# Side-chain replacements in a minibinder for a Rieske domain-containing protein

The target was a Rieske domain-containing protein from Gammaproteobacteria.

Target sequence: MPKYSVGSVNDIPPGQRKVTKVEGNKVIVFHLDSGFFATEASCPHLRLPLGKGDMLDGDVLQCPIHRAKFCVKTGDVKQWACFPPGIQLLNVVRGAKALKTYPVHIENDEVFVEF

Starting binder sequence: PSAAERALRYEKILEDARDDPSPENKRRFLELLIMGSRAAGRKYMSAAKREKYKGSFLLLEFDFEEVLDEFVDALKDPKKRRKLFNQFVLFLNN

This is the structural model for those sequences.
């Protein structure tokens, strides 16, 4: 239940995200309309970076390389890796895996992530 | 080598990685996966898109090594192994 500061709420304006390293783990902290959320920064597909992925529908992060889609609130897979053509061969041996999420706490305008 | 000879080679690579997952046999399986994925990508992309995206799909980062054992373990499932074999034939024997 240790939690770690990732900065002030003001460091992550609404609609923005912060990629940071906490206790050796790369995480992304999102400031959504519904609050703050945190996920791992590596795609469950092949562990490639997620930080520059597009945000869709307000809460769905798309991997910028293979276009897997994940809800950042729950980690649920909305779409498994689907790009480029040919990726289906790898999907035979590596099926959908949820995106890891971490609890976020706001205390006195400070954002904390729990590991 | 003939289409039949290539198909026998794919089957042997899959069997060797399943039955004897030595570093060498795992490497051969990984190389076949990468080759098949590249061939499938080339088959389904237009010439203009192939030029635009060449290298991008195929730049598998070092993190690919972290999942290799999961790929090898998938070969224990006969359905997955058969499906992979059929895809290698489809994409590498044209």
């Amino acid at each position: 239940m240790p939690k770690y500061s990732v900065g002030s709420v003001n460091d992550i304006p609404p609609g923005q995200r912060k990629v940071t390293k906490v206790e050796g783990n790369k995480v992304i902290v999102f400031h959504l309309d519904s609050g703050f959320f945190a996920t791992e920064a590596s795609c469950p597909h092949l562990r490639l970076p997620l930080g520059k992925g597009d945000m869709l529908d307000g809460d769905v992060l798309q991997c910028p390389i293979h276009r897997a889609k994940f809800c950042v609130k729950t980690g649920d897979v909305k779409q498994w890796a689907c790009f480029p053509p040919g990726i289906q061969l790898l999907n035979v041996v590596r099926g959908a895996k949820a995106l890891k999420t971490y609890p976020v706490h706001i205390e006195n305008d400070e954002v904390f992530v729990e590991f | 080598p003939s289409a039949a000879e290539r198909a026998l080679r794919y089957e042997k690579i899959l069997e060797d990685a399943r039955d004897d997952p030595s570093p060498e046999n795992k490497r051969r399986f990984l190389e076949l996966l990468i080759m098949g994925s590249r061939a499938a990508g080339r088959k389904y992309m237009s010439a203009a898109k192939r030029e635009k995206y060449k290298g991008s799909f195929l730049l598998l980062e070092f993190d690919f090594e972290e999942v290799l054992d999961e790929f090898v373990d998938a070969l224990k499932d006969p359905k997955k192994r058969r499906k992979l074999f059929n895809q290698f034939v489809l994409f590498l024997n044209n």

Every structure and effect described here came from computational prediction, and none was measured.

## Candidate 1: F64V

The starting binder served as the template, the design on which replacements were made. F64V put a small, branched side chain in place of its aromatic Phe64, in helix 3. The template had no reliable placement on the target, so none of its residues had known contacts. I'd call F64V a loser for predicted binding. The candidate's placement was also uncertain, and it was set aside.

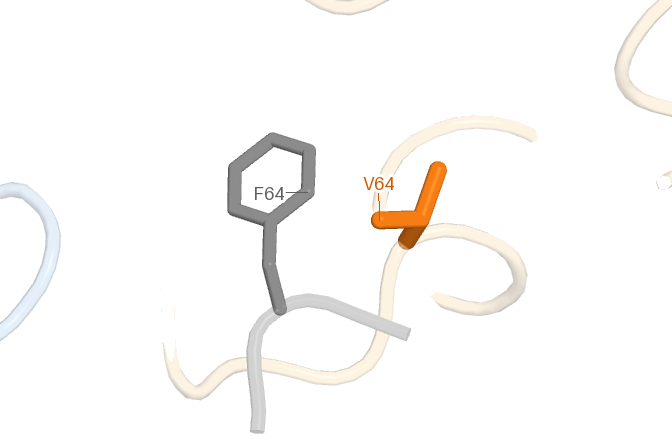
F64V, with the old binder laid onto the new pose, the old side chain gray and the new one orange; target residues, blue in these close-ups, are too distant to appear. These views use one predicted model apiece and draw its polar contacts as dashes; some don't hold up in repeat predictions, and the text doesn't count them.

## Candidate 2: K80R and L84K

In binder helix 4, Lys80 became another positive residue, and hydrophobic Leu84 gained a charge. Were the pair adopted, the target would be expected to be held more weakly. No dependable pose emerged, and the two effects could not be separated.

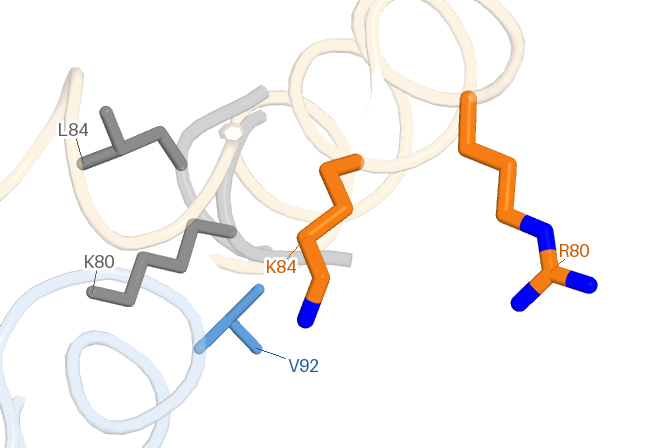
L84K and K80R with target Val92, the old binder laid onto the new pose.

## Candidate 3: L33V and A74Y

These replacements shortened Leu33 in binder helix 2 and put a bulky ring at Ala74 in helix 3. With both, the predicted hold on the target loosened. The binding mode stayed unresolved, leaving no contacts to explain why.

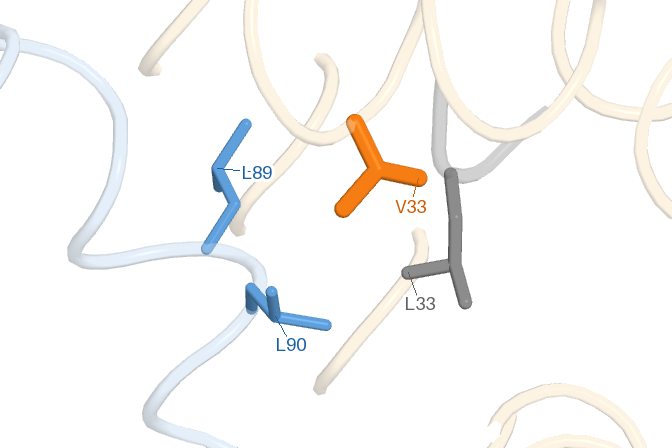
L33V with target Leu89 and Leu90.

## Candidate 4: V67A and L84T

Two hydrophobic binder side chains shrank, Val67 in helix 3 and Leu84 in helix 4, the latter also turning polar. I'd count the pair a loser for modelled binding. Less nonpolar surface was available to bury, but without a trustworthy pose that explanation was only a guess.

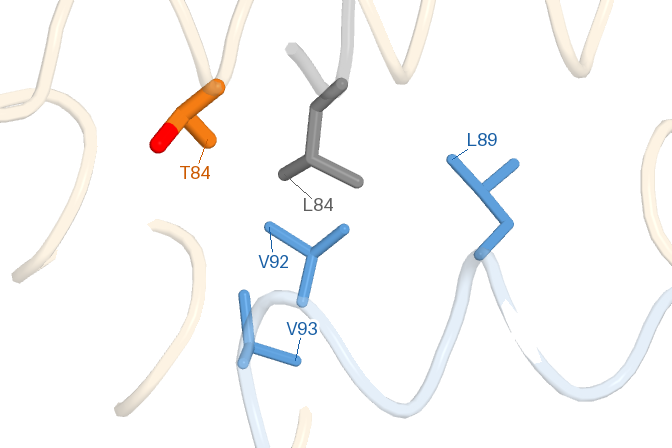
L84T with target Leu89, Val92 and Val93.

## Candidate 5: F71L and K80E

The binder's Phe71, in helix 3, traded its ring for a branched aliphatic chain, while the charge at Lys80 was reversed. Adopting both was predicted to leave the target held more weakly. The complex remained uncertain, and neither replacement could be blamed alone.

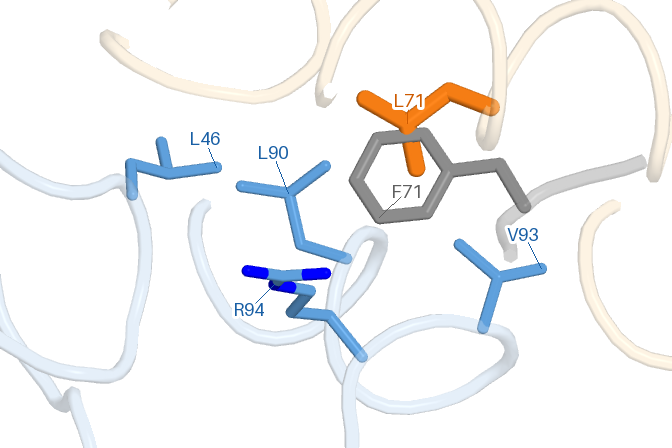
F71L with target Leu46, Leu90, Val93 and Arg94.

## Candidate 6: V67F

Here the binder's Val67 grew into an aromatic residue. With V67F, the computed hold loosened. Extra hydrophobic bulk at this position did not settle the binder onto a site.

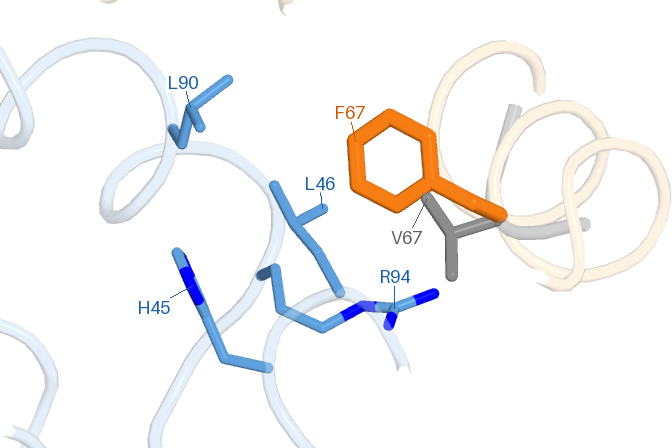
V67F with target His45, Leu46, Leu90 and Arg94.

## Candidate 7: L33D and F64Y

The binder's Leu33 became acidic, and Phe64 gained a hydroxyl group. I'd call this combination a loser for predicted binding. Again no pose was credible. Aspartate is a poor helix former and costly to bury, though its share of the result was unknown.

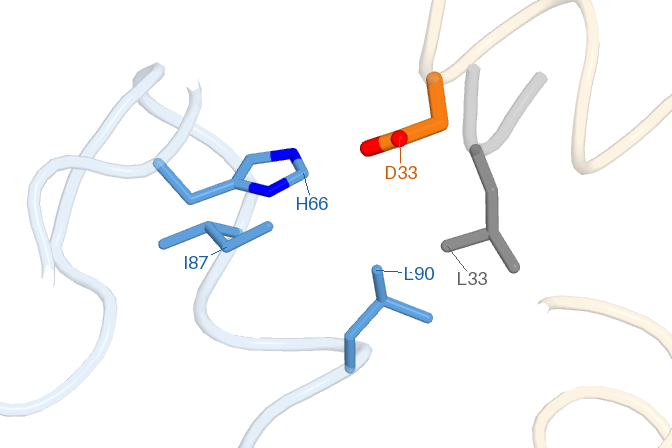
L33D with target His66, Ile87 and Leu90, the old binder laid onto the new pose.

## Candidate 8: L33Q

This replacement made the binder's Leu33 polar without adding charge. Were L33Q adopted, the target would be held more weakly, according to the prediction. The position may have preferred a nonpolar side chain, but no reliable contacts supported that inference.

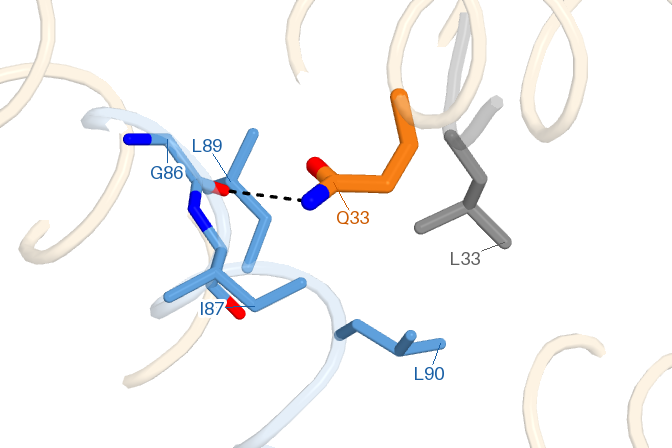
L33Q with target Gly86, Ile87, Leu89 and Leu90, the old binder laid onto the new pose.

## Candidate 9: Y53H

Tyr53, in binder helix 3, was exchanged for a smaller, more polar ring. With Y53H, the modelled hold slackened. The binder's position stayed in doubt, and the cause was unclear.

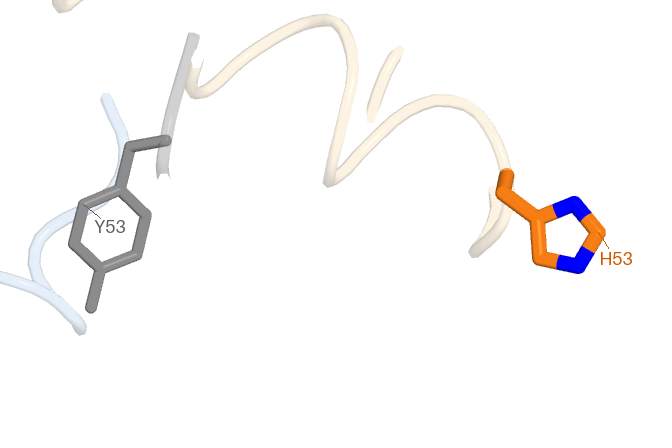
Y53H, with the old binder laid onto the new pose and no target residue near enough to draw.

## Candidate 10: Y53H and F57Y

Y53H was paired with an added hydroxyl on the binder's Phe57, one helical turn away. I'd judge the pair a loser for computed binding. It gave no convincing pose either, so the template was still the starting sequence.

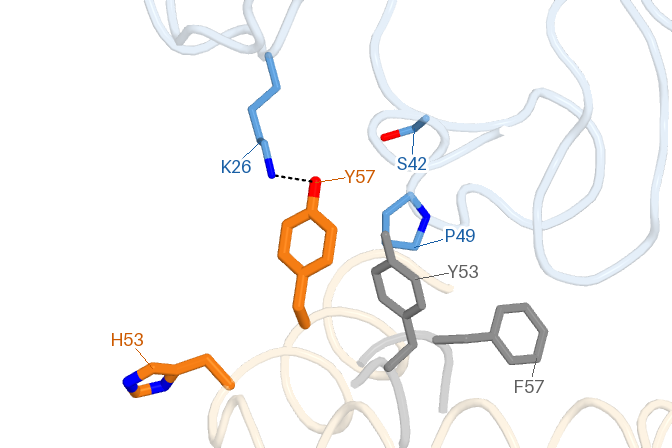
F57Y and Y53H with target Lys26, Ser42 and Pro49, the old binder laid onto the new pose.

## Candidate 11: F71M

The binder's Phe71, which had no assignable contacts, was replaced by a flexible, unbranched hydrophobic residue. With this replacement adopted, the target was predicted to be held far more tightly. A credible pose appeared, with Met71 resting against Val93 in a helical stretch of the target.

Methionine can bend to fit a nonpolar surface in ways a rigid ring cannot, which may have let the binder settle. Leucine here had not produced a pose in candidate 5, although the accompanying K80E clouded that comparison. This candidate became the template.

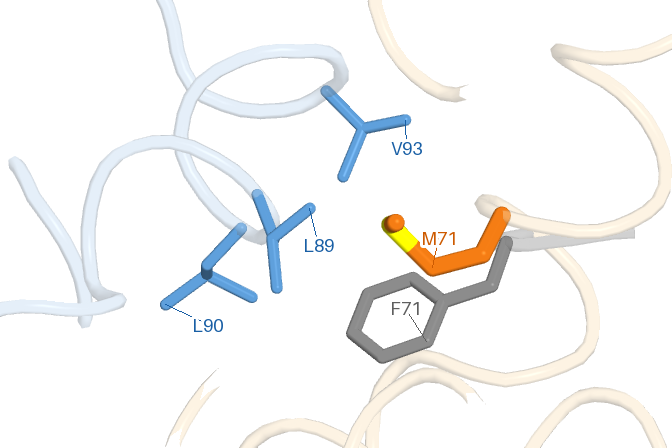
F71M with target Leu89, Leu90 and Val93, the old binder laid onto the new pose.

## Candidate 12: E66M and F88Y

Glu66, in binder helix 3, had no persistent target contact, while Phe88, in helix 4, lay against target Leu89. With E66M and F88Y, the predicted hold tightened. Met66 likewise made no lasting contact, Tyr88 still met Leu89, and the binder's Val67 newly reached target Leu90.

The benefit may have been indirect, through better seating of helix 3 on the hydrophobic surface. Neither replacement was tested alone, and both were carried into the template.

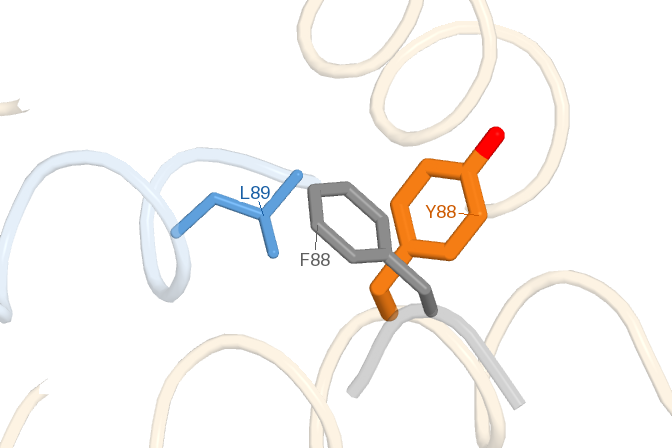
F88Y with target Leu89.

## Candidate 13: D63E

D63E lengthened an acidic side chain in binder helix 3 by one methylene group. Asp63 had touched Leu46 and hydrogen-bonded to His66, both in target loops. I'd call D63E a winner for predicted binding.

Glu63 kept the same partners, so the contacts alone did not explain the gain. Its longer reach may have eased the hydrogen bond's geometry, and glutamate also suits a helix better than aspartate. D63E joined the template.

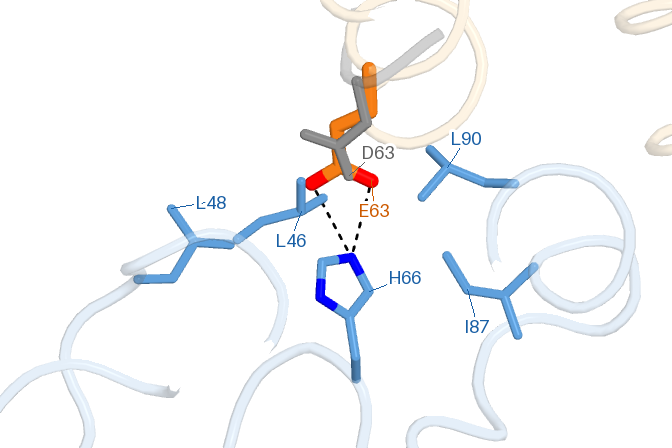
D63E with target Leu46, Leu48, His66, Ile87 and Leu90.

## Candidate 14: L60Q

L60Q introduced an amide at Leu60 in binder helix 3, which had nestled among target Pro84, Gly86, Ile87 and Leu90. Were it adopted, the target would be expected to be held more weakly.

Gln60 lost Leu90 but kept the other neighbors, while the binder's Val67 and Glu70 picked up target Val93. Those additions did not compensate, probably because a polar amide was poorly suited to such nonpolar surroundings. Leu60 stayed.

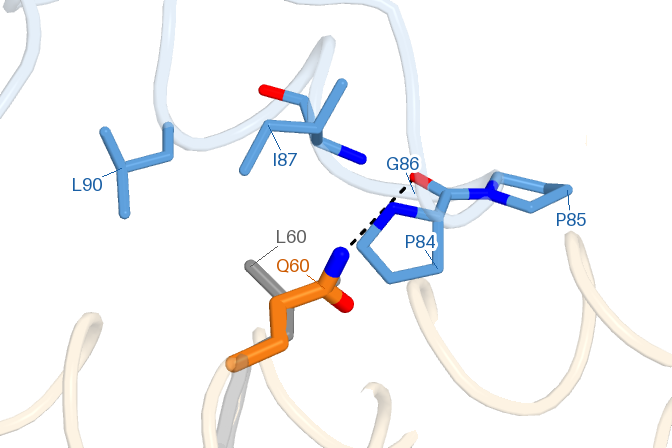
L60Q with target Pro84, Pro85, Gly86, Ile87 and Leu90.

## Candidate 15: K80L

K80L removed the charge from the binder's Lys80, which had leaned on target Val92. With K80L, the modelled hold was essentially unchanged. Leu80 touched the same valine, suggesting that lysine's hydrocarbon stem had already supplied what this contact needed. The template kept Lys80.

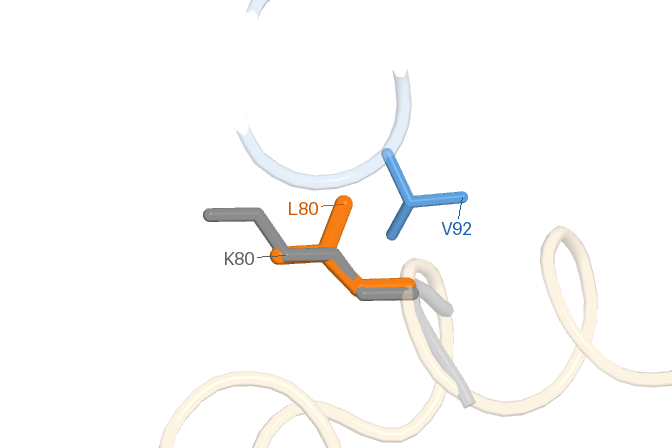
K80L with target Val92.

## Candidate 16: L33V

L33V returned, now alone and on the current template, where the binder's Leu33 only grazed target Leu89. I'd call it neutral for predicted binding.

Val33 made fuller contact with Leu89, but the binder's Met45 lost target Phe83, and Met71 lost target Leu90. The local gain and the losses elsewhere may have cancelled out. L33V was not carried forward.

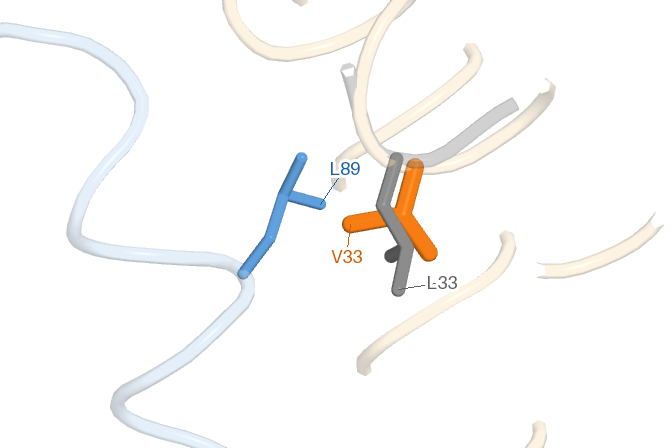
L33V with target Leu89.

## Candidate 17: E63K

E63K reversed the charge of the binder's Glu63, which had lain against target Leu46 and hydrogen-bonded to target His66. Adopting it was predicted to leave the target held far more weakly.

Lys63 still touched Leu46, but the hydrogen bond was gone. The binder's Val67 also lost target Leu90, while Glu70 gained target Val93. Aspartate and glutamate can both accept a hydrogen bond from histidine, whereas charged lysine cannot, which likely accounted for much of the drop. Glu63 was retained.

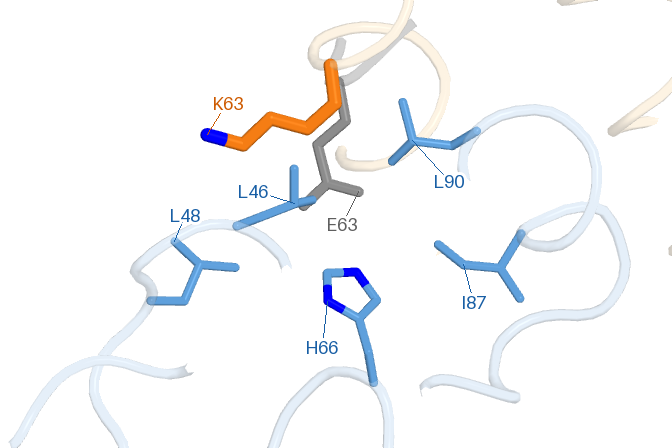
E63K with target Leu46, Leu48, His66, Ile87 and Leu90.

## Candidate 18: Y44S

Y44S removed the ring of Tyr44, in binder helix 2, which had sat against target Pro85. With Y44S, the computed hold stayed about the same. Ser44 still reached Pro85, so the ring apparently contributed little. The template was left unchanged.

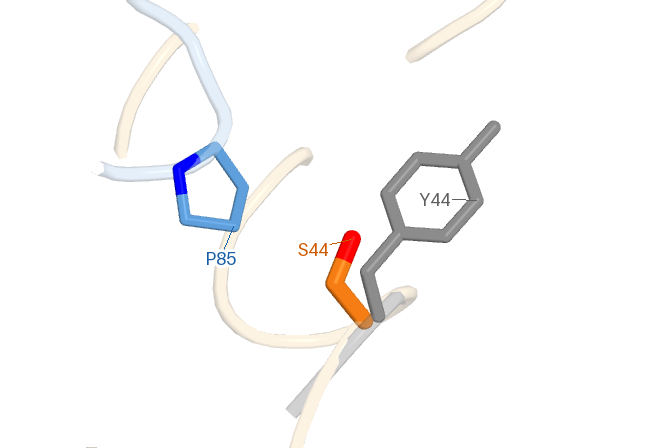
Y44S with target Pro85.

## The best design and what the target favors

Candidate 13 was the best overall, carrying D63E, E66M, F71M and F88Y. It had a confidently modelled interface and far better predicted binding than the start.

Final binder sequence: PSAAERALRYEKILEDARDDPSPENKRRFLELLIMGSRAAGRKYMSAAKREKYKGSFLLLEFEFEMVLDEMVDALKDPKKRRKLFNQYVLFLNN

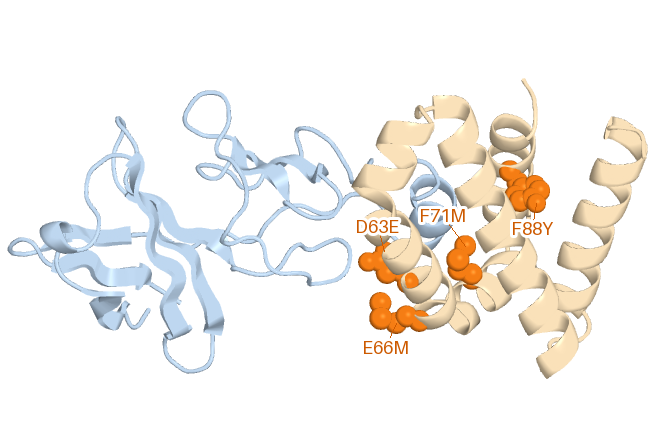
The whole final complex, with the target pale blue, the binder pale orange and side chains that differ from the start as orange spheres.

The predictions favored broad nonpolar coverage of the target from Phe83 to Val93. At the loop end, binder Ala40, Tyr44, Met45, Tyr53, Ser56 and Phe57 covered target Phe83, Pro84 and Pro85. In the middle, binder Leu60, Phe64, Val67 and Met71 converged on target Leu90, with Met71 also reaching Val93. From helix 4, binder Lys80, Lys83 and Leu84 met target Val92, while Leu84, Gln87 and Phe91 met target Leu89.

Two polar links accompanied this packing. Binder Glu63 hydrogen-bonded to target His66, and binder Glu70 formed a salt bridge with target Arg94, though that bridge's value was never tested.

The clearest predicted preferences in the binder were a flexible hydrophobic methionine at 71, a nonpolar residue such as leucine at 60, and an acid at 63, preferably glutamate. Met66 and Tyr88 were supported only as a pair. Positions 33, 44 and 80 tolerated the replacements tried once a pose was established. The predictions argued against a polar side chain at 60, a return to phenylalanine at 71 and a positive charge at 63, facing the target's His66.